Design review of a minibinder against Brachyspira FabA/Z

The target was FabA/Z, a beta-hydroxyacyl-acyl carrier protein dehydratase from Brachyspira.

Target sequence: MENKYKLNIPHKGKMLLIEGISDINFDNKEILSFANINKDNIFYDISEPEGIESYIFTEYAAQTAAAYNGALSNNEDNKRIGFILNIKKVNCYINKIKSDNRVYIFVKETFNDKKIAYYDGEAIFYNDDINTLDEYKKIVNDDNKIMDCSIMVMESSADVFN

Starting binder sequence: DAVKIVIKVLENAIKIAEKSKKDNKSNIKILKKQLEIVKEDGDEPLVLSFFYFDKDGKLRRTQIAYSSDGKVAIGVFPIEDN

Folding the sequences together gives this model.
Amino acid sequence: MENKYKLNIPHKGKMLLIEGISDINFDNKEILSFANINKDNIFYDISEPEGIESYIFTEYAAQTAAAYNGALSNNEDNKRIGFILNIKKVNCYINKIKSDNRVYIFVKETFNDKKIAYYDGEAIFYNDDINTLDEYKKIVNDDNKIMDCSIMVMESSADVFN
Amino acid sequence: DAVKIVIKVLENAIKIAEKSKKDNKSNIKILKKQLEIVKEDGDEPLVLSFFYFDKDGKLRRTQIAYSSDGKVAIGVFPIEDN
Repeated sequence: MENKYKLNIPHKGKMLLIEGISDINFDNKEILSFANINKDNIFYDISEPEGIESYIFTEYAAQTAAAYNGALSNNEDNKRIGFILNIKKVNCYINKIKSDNRVYIFVKETFNDKKIAYYDGEAIFYNDDINTLDEYKKIVNDDNKIMDCSIMVMESSADVFN
Repeated sequence: DAVKIVIKVLENAIKIAEKSKKDNKSNIKILKKQLEIVKEDGDEPLVLSFFYFDKDGKLRRTQIAYSSDGKVAIGVFPIEDN
């Protein structure tokens, strides 16, 4: 899978859910990330019905928002921890996502005053490459949408933890 | 210490999820996996997030961050009602 952009977020190990960034547009404040779902995923339930609950993708959206901010930083020296203060308007269109599916996560920043940020988040499944935000917007439809949400994030600096 | 606090938060979340009117079987399994990870690898810097339905059936998300050098910042921000 393509790793065109460096992933600069504080998540590690099994809590690092997104695998990379497919595209960023800083003018539109948009980012597209991806993940391949497998049975080793920490949120994966192997019992019937099998898969990852769709509301879990709010965490994927949170990590994607963090990745957007990490890409704005002067490269790799700053890892910010975003805390979701509130998740609003969560819509889940599919109950669970099974293994061997690829998920794309779209996030758009709608407000940011350096303390509180608002994001719109969306997740789809699509088992081929999406390399740009423009491609993503042509591909997203009612049949592949997993969830969408609005989230409010407190953008705490790493200096609170360092 | 920070790891003991994280363990207590996870154990409490499991207890709440077990009493929920909503089905938490999947969430409880996942919470137990996360608890074991913290017990085994707790001195790694970690941002941990977990989900469960509380006793009223409302979806909760908790996020915790702690560092390997023993510094701790815990932000517990449950999901508010729609």

Every structure and binding effect described here was computed rather than measured.

The first step, Lys33Phe in the binder's second helix, was predicted to come out far behind the starting design. The lysine had hydrogen-bonded to the backbone of target Ile42 and Tyr44, which a phenyl ring cannot do. The variant could not be placed reliably on the target, so the loss of those bonds was only a likely explanation. The start remained the working design.

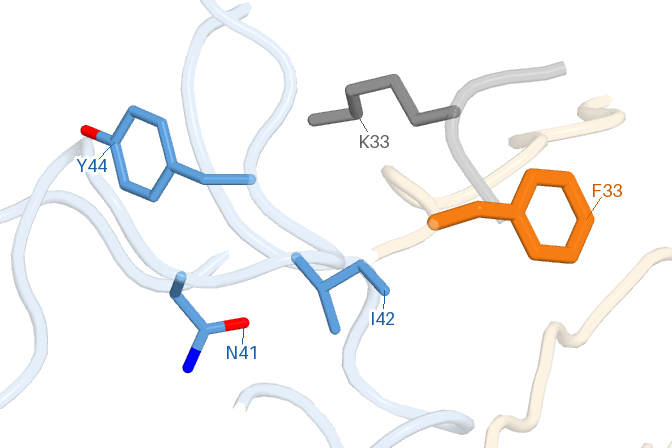
Lys33Phe laid onto the earlier pose beside target Asn41, Ile42 and Tyr44, with the old side chain gray, the new one orange and target residues blue. Throughout, dashed lines are the polar contacts of just the one model drawn; some don't hold up in repeat predictions, and the text doesn't count them.

For Val76Thr, in the binder's third strand, the predicted change in binding was a large increase. Neither valine nor its polar look-alike threonine kept a steady contact with the target. Farther along, however, binder Glu80 gained packing against target Lys88 and backbone-to-backbone hydrogen bonds with target Lys89 and Val90, suggesting an indirect effect on how the binder's tail lay. The mutation entered the working design.

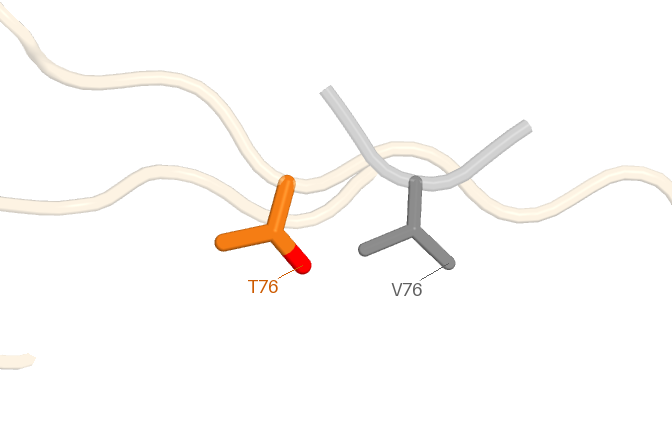
Val76Thr, with the old binder laid onto the new pose and no target residue near enough to draw.

With Arg61Gln introduced in the second strand, the binder's modelled affinity fell. Arginine had formed a salt bridge with target Glu59 and rested against target Ile84. Glutamine hydrogen-bonded to target Thr58 and Glu59, but these neutral bonds apparently could not replace the charge pair and longer reach. Binder Phe53, Gln63 and Glu80 also lost contacts, and Arg61 stayed.

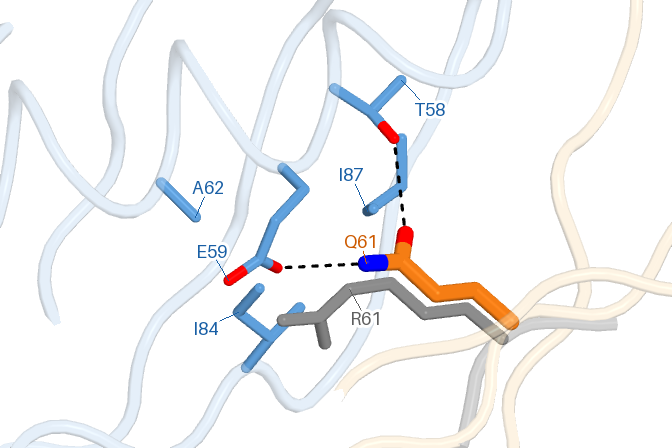
Arg61Gln with target Thr58, Glu59 and Ile84.

Applied to the working design, Val47Ala disfavored predicted binding. Both residues at this first-strand position lay against target Pro10 and His11, and binder Gln34 even gained a contact with target Met15. The contacts did not explain the decline, though the smaller alanine may have filled the space less well. Valine was retained.

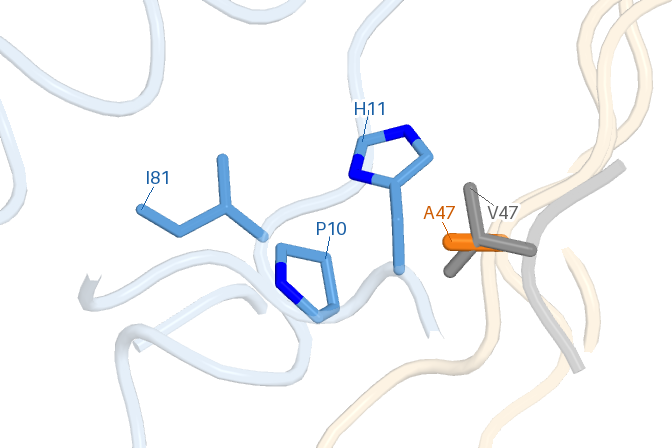
Val47Ala beside target Pro10, His11 and Ile81.

Ile37Lys, in the second helix, was estimated to diminish binding greatly. Isoleucine had nestled against target Lys14 and Ile42, whereas lysine found no lasting partner, and binder Lys33, Leu48 and Gln63 each lost an interaction. Trading a nonpolar surface for a positive charge near a target lysine plausibly loosened this region. The mutation was dropped.

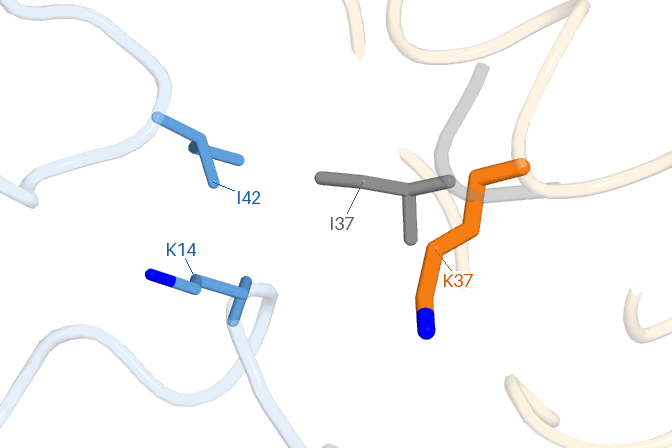
Ile37Lys with target Lys14 and Ile42.

The Leu59Trp variant was expected to bind far worse than the working design. Tryptophan still met target Tyr55 from the second strand, as leucine had, but binder Ser26 lost its hold on target Asp45, and binder Ser49 its packing against target Glu59. The bulky ring may have nudged the binder out of position. Leucine stayed.

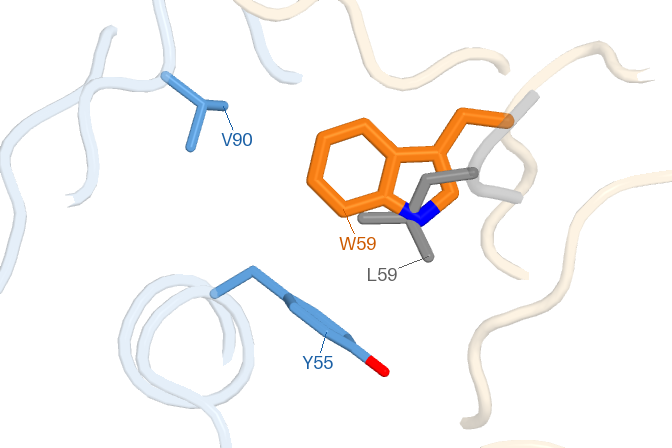
Leu59Trp beside target Tyr55 and Val90.

Val72Trp came out behind the working design in the predictions. Neither side chain at this third-strand position touched the target consistently, so the contacts offered no explanation. An effect on the binder's own fold was possible, and the mutation was set aside.

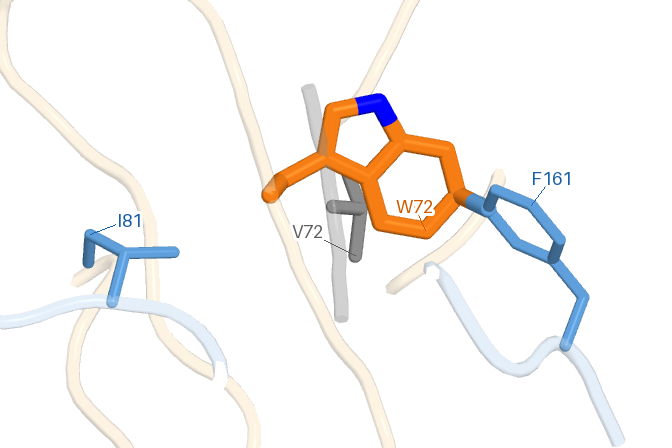
Val72Trp with target Ile81 and Phe161.

For Ser26Arg, in the second helix, the computed change in binding was essentially none. Serine had touched and hydrogen-bonded to target Asp45. Arginine formed salt bridges with target Asp45 and Glu53 and bonded to the backbone of target Ser47 and Pro49, but it also pressed against the like-charged target Lys96. Repulsion and the cost of ordering a long side chain may have cancelled the gains. Serine was kept.

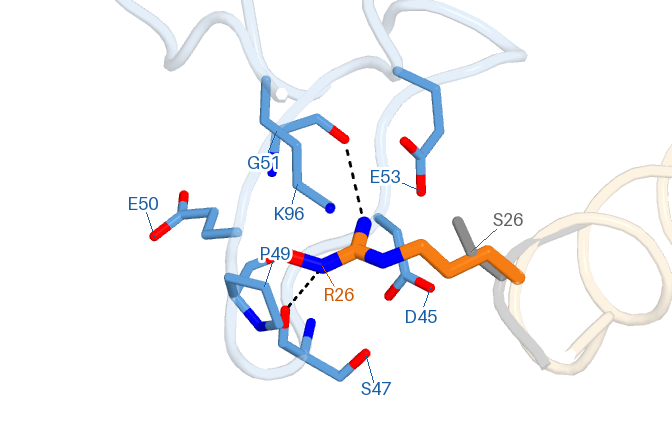
Ser26Arg among target Asp45, Ser47, Pro49, Glu53 and Lys96.

With Gln63Arg introduced in the second strand, predicted affinity fell sharply. Glutamine had hydrogen-bonded to the backbone of target Gly82 and Ile84 while lying against target Phe83. Arginine only grazed that ring, and binder Arg61 and Ala73 lost packing nearby. The site seemed to suit a neutral amide better than a longer, charged group, and glutamine remained.

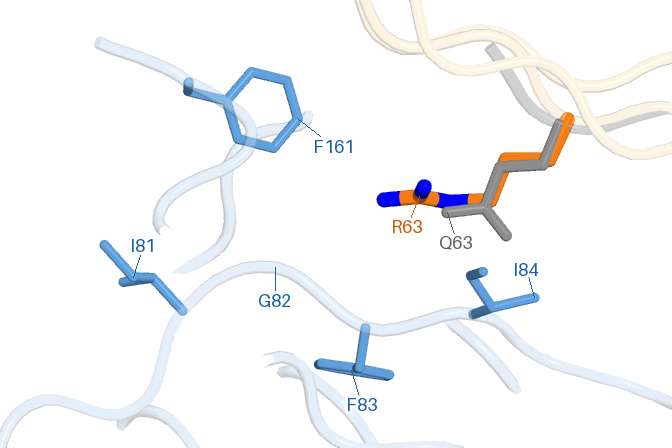
Gln63Arg beside target Gly82, Phe83 and Ile84.

Applied to the working design, Leu59Ile disfavored modelled binding. Isoleucine preserved the contact with target Tyr55, and binder Pro45 gained one with target Met15, so no lost contact accounted for the result. Together with the tryptophan variant, it suggested that leucine's particular shape mattered beyond its hydrophobicity. The working design was unchanged.

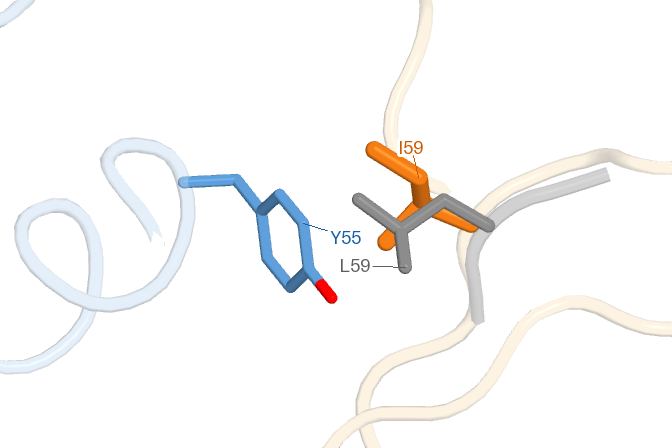
Leu59Ile with target Tyr55.

Gln63Thr was estimated to diminish binding. Threonine maintained neither glutamine's bonds to the target backbone nor its contact with target Phe83, although binder Arg61 picked up target Ile87. Threonine was probably too short where arginine had been too long, and glutamine again stayed.

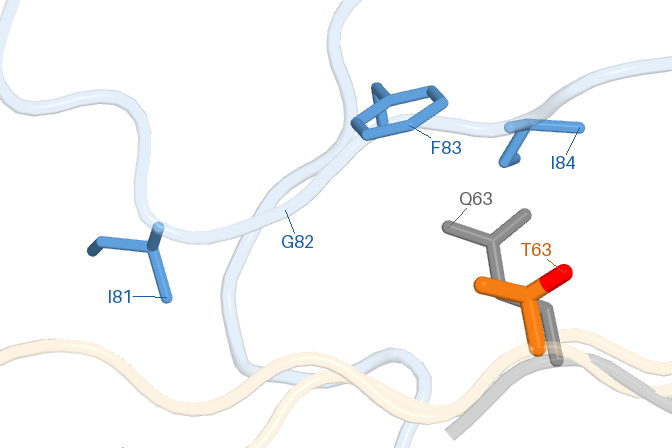
Gln63Thr with target Ile81, Gly82, Phe83 and Ile84.

The Lys71Arg variant was expected to bind about as well as the working design. From the third strand, lysine had only brushed target Asn162, while arginine hydrogen-bonded to the backbone of target Asp159. A bond so near the target's chain end, perhaps competing with water, may have been worth little. It was not carried forward.

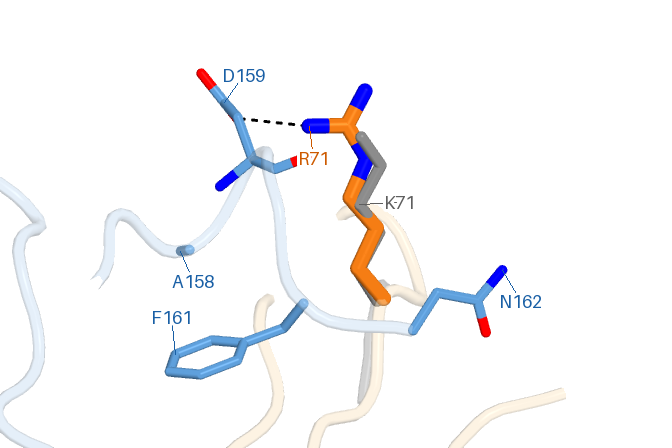
Lys71Arg near target Asp159, Phe161 and Asn162.

Asp41Asn, in the second helix, was predicted to come out ahead of the working design. Aspartate had made no stable target contact, and asparagine merely skimmed target Lys12. Elsewhere, the backbone of binder Pro45 gained a hydrogen bond to that lysine, and binder Ile37 and Arg61 gained packing against target Met15 and Ile87, respectively. Binder Lys33, Gln63 and Glu80 each gave up a bond to the target backbone. Removing the charge may have let the binder settle differently, but these mixed changes gave no clear cause. The mutation joined Val76Thr in the working design.

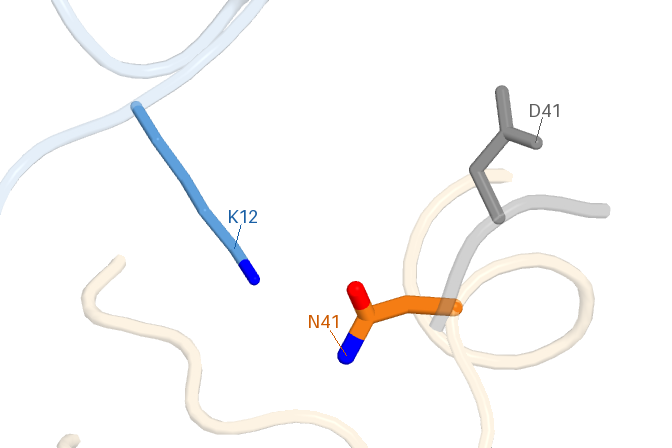
Asp41Asn beside target Lys12.

For Ile79Ala, in the binder's tail, the predicted change in binding was a large decrease. Isoleucine had spanned target Ile87 and Val90, whereas alanine reached only the former, and binder Asn82 lost its backbone pairing with target Val90. New contacts at binder Val47 and Gln63 did not compensate. The larger hydrophobic side chain appeared to anchor the tail, and it was retained.

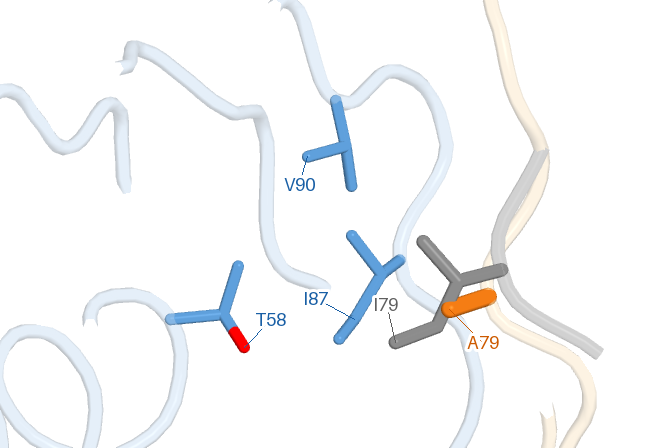
Ile79Ala with target Thr58, Ile87 and Val90.

With Arg61Leu introduced, computed affinity fell steeply. The salt bridge to target Glu59 vanished, and packing against target Ile87 dwindled to a faint touch. Binder Ile37 and Asn82 also lost contacts, though binder Gln63 gained one. Both replacements at position 61 pointed to the value of the charge, with leucine unable even to hydrogen-bond as glutamine had. Arginine stayed.

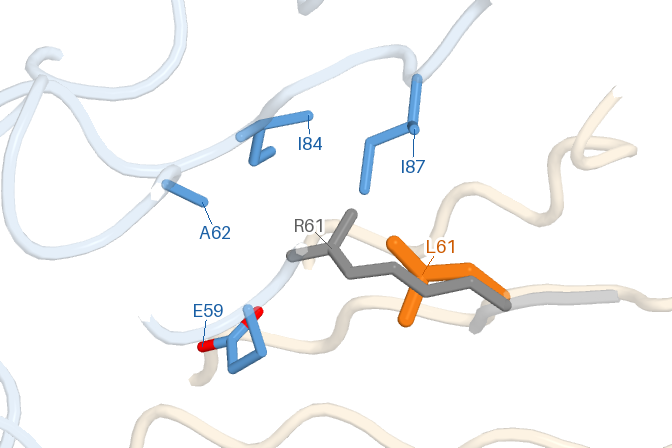
Arg61Leu with target Glu59, Ile84 and Ile87.

Applied to the working design, Asp81Leu favored predicted binding. Aspartate in the binder's tail had scarcely reached target Val90, while leucine packed against it. Binder Glu80 regained a backbone bond with target Ile87 and gained packing against target Lys88, although binder Arg61 lost its contact with target Ile87. A nonpolar neighbor probably suited the valine better than a carboxylate had. The mutation was kept.

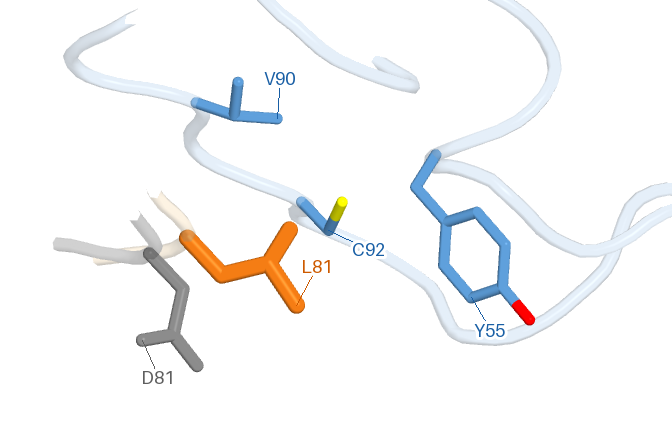
Asp81Leu beside target Tyr55, Val90 and Cys92.

The best design of the series carried Asp41Asn+Val76Thr+Asp81Leu. It was predicted to bind far better than the start, with a confidently modelled interface.

Final binder sequence: DAVKIVIKVLENAIKIAEKSKKDNKSNIKILKKQLEIVKENGDEPLVLSFFYFDKDGKLRRTQIAYSSDGKVAIGTFPIELN

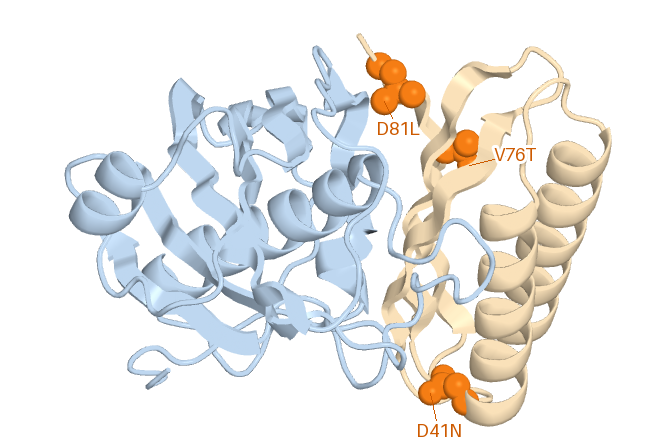
The whole final complex, with the target pale blue, the binder pale orange and the side chains of Asp41Asn+Val76Thr+Asp81Leu as orange spheres.

Overall, the predictions favored a binder with well-fitted polar side chains at a few positions: Arg61 to pair with target Glu59, Gln63 to reach the target backbone around Gly82, and Lys33 to bond to the target backbone around Tyr44. Around these they favored aliphatic residues of particular shapes, with binder Ile37 against target Lys14, Met15 and Ile42, binder Val47 against target Pro10 and His11, and binder Leu59 against target Tyr55. In the binder's tail, they preferred hydrophobic Ile79 and Leu81 over the patch formed by target Ile87 and Val90, alongside backbone pairing from binder Glu80 and Asn82. Neutral polar residues at binder positions 41 and 76 were also favored, apparently for indirect reasons.

The changes to avoid, by these predictions, were shrinking binder Val47 or Ile79, neutralizing Arg61, resizing Gln63, reshaping Leu59, and placing lysine at binder position 37 or bulky aromatics at 33, 59 or 72. Extra polar contacts from arginine at binder positions 26 and 71 brought no predicted advantage.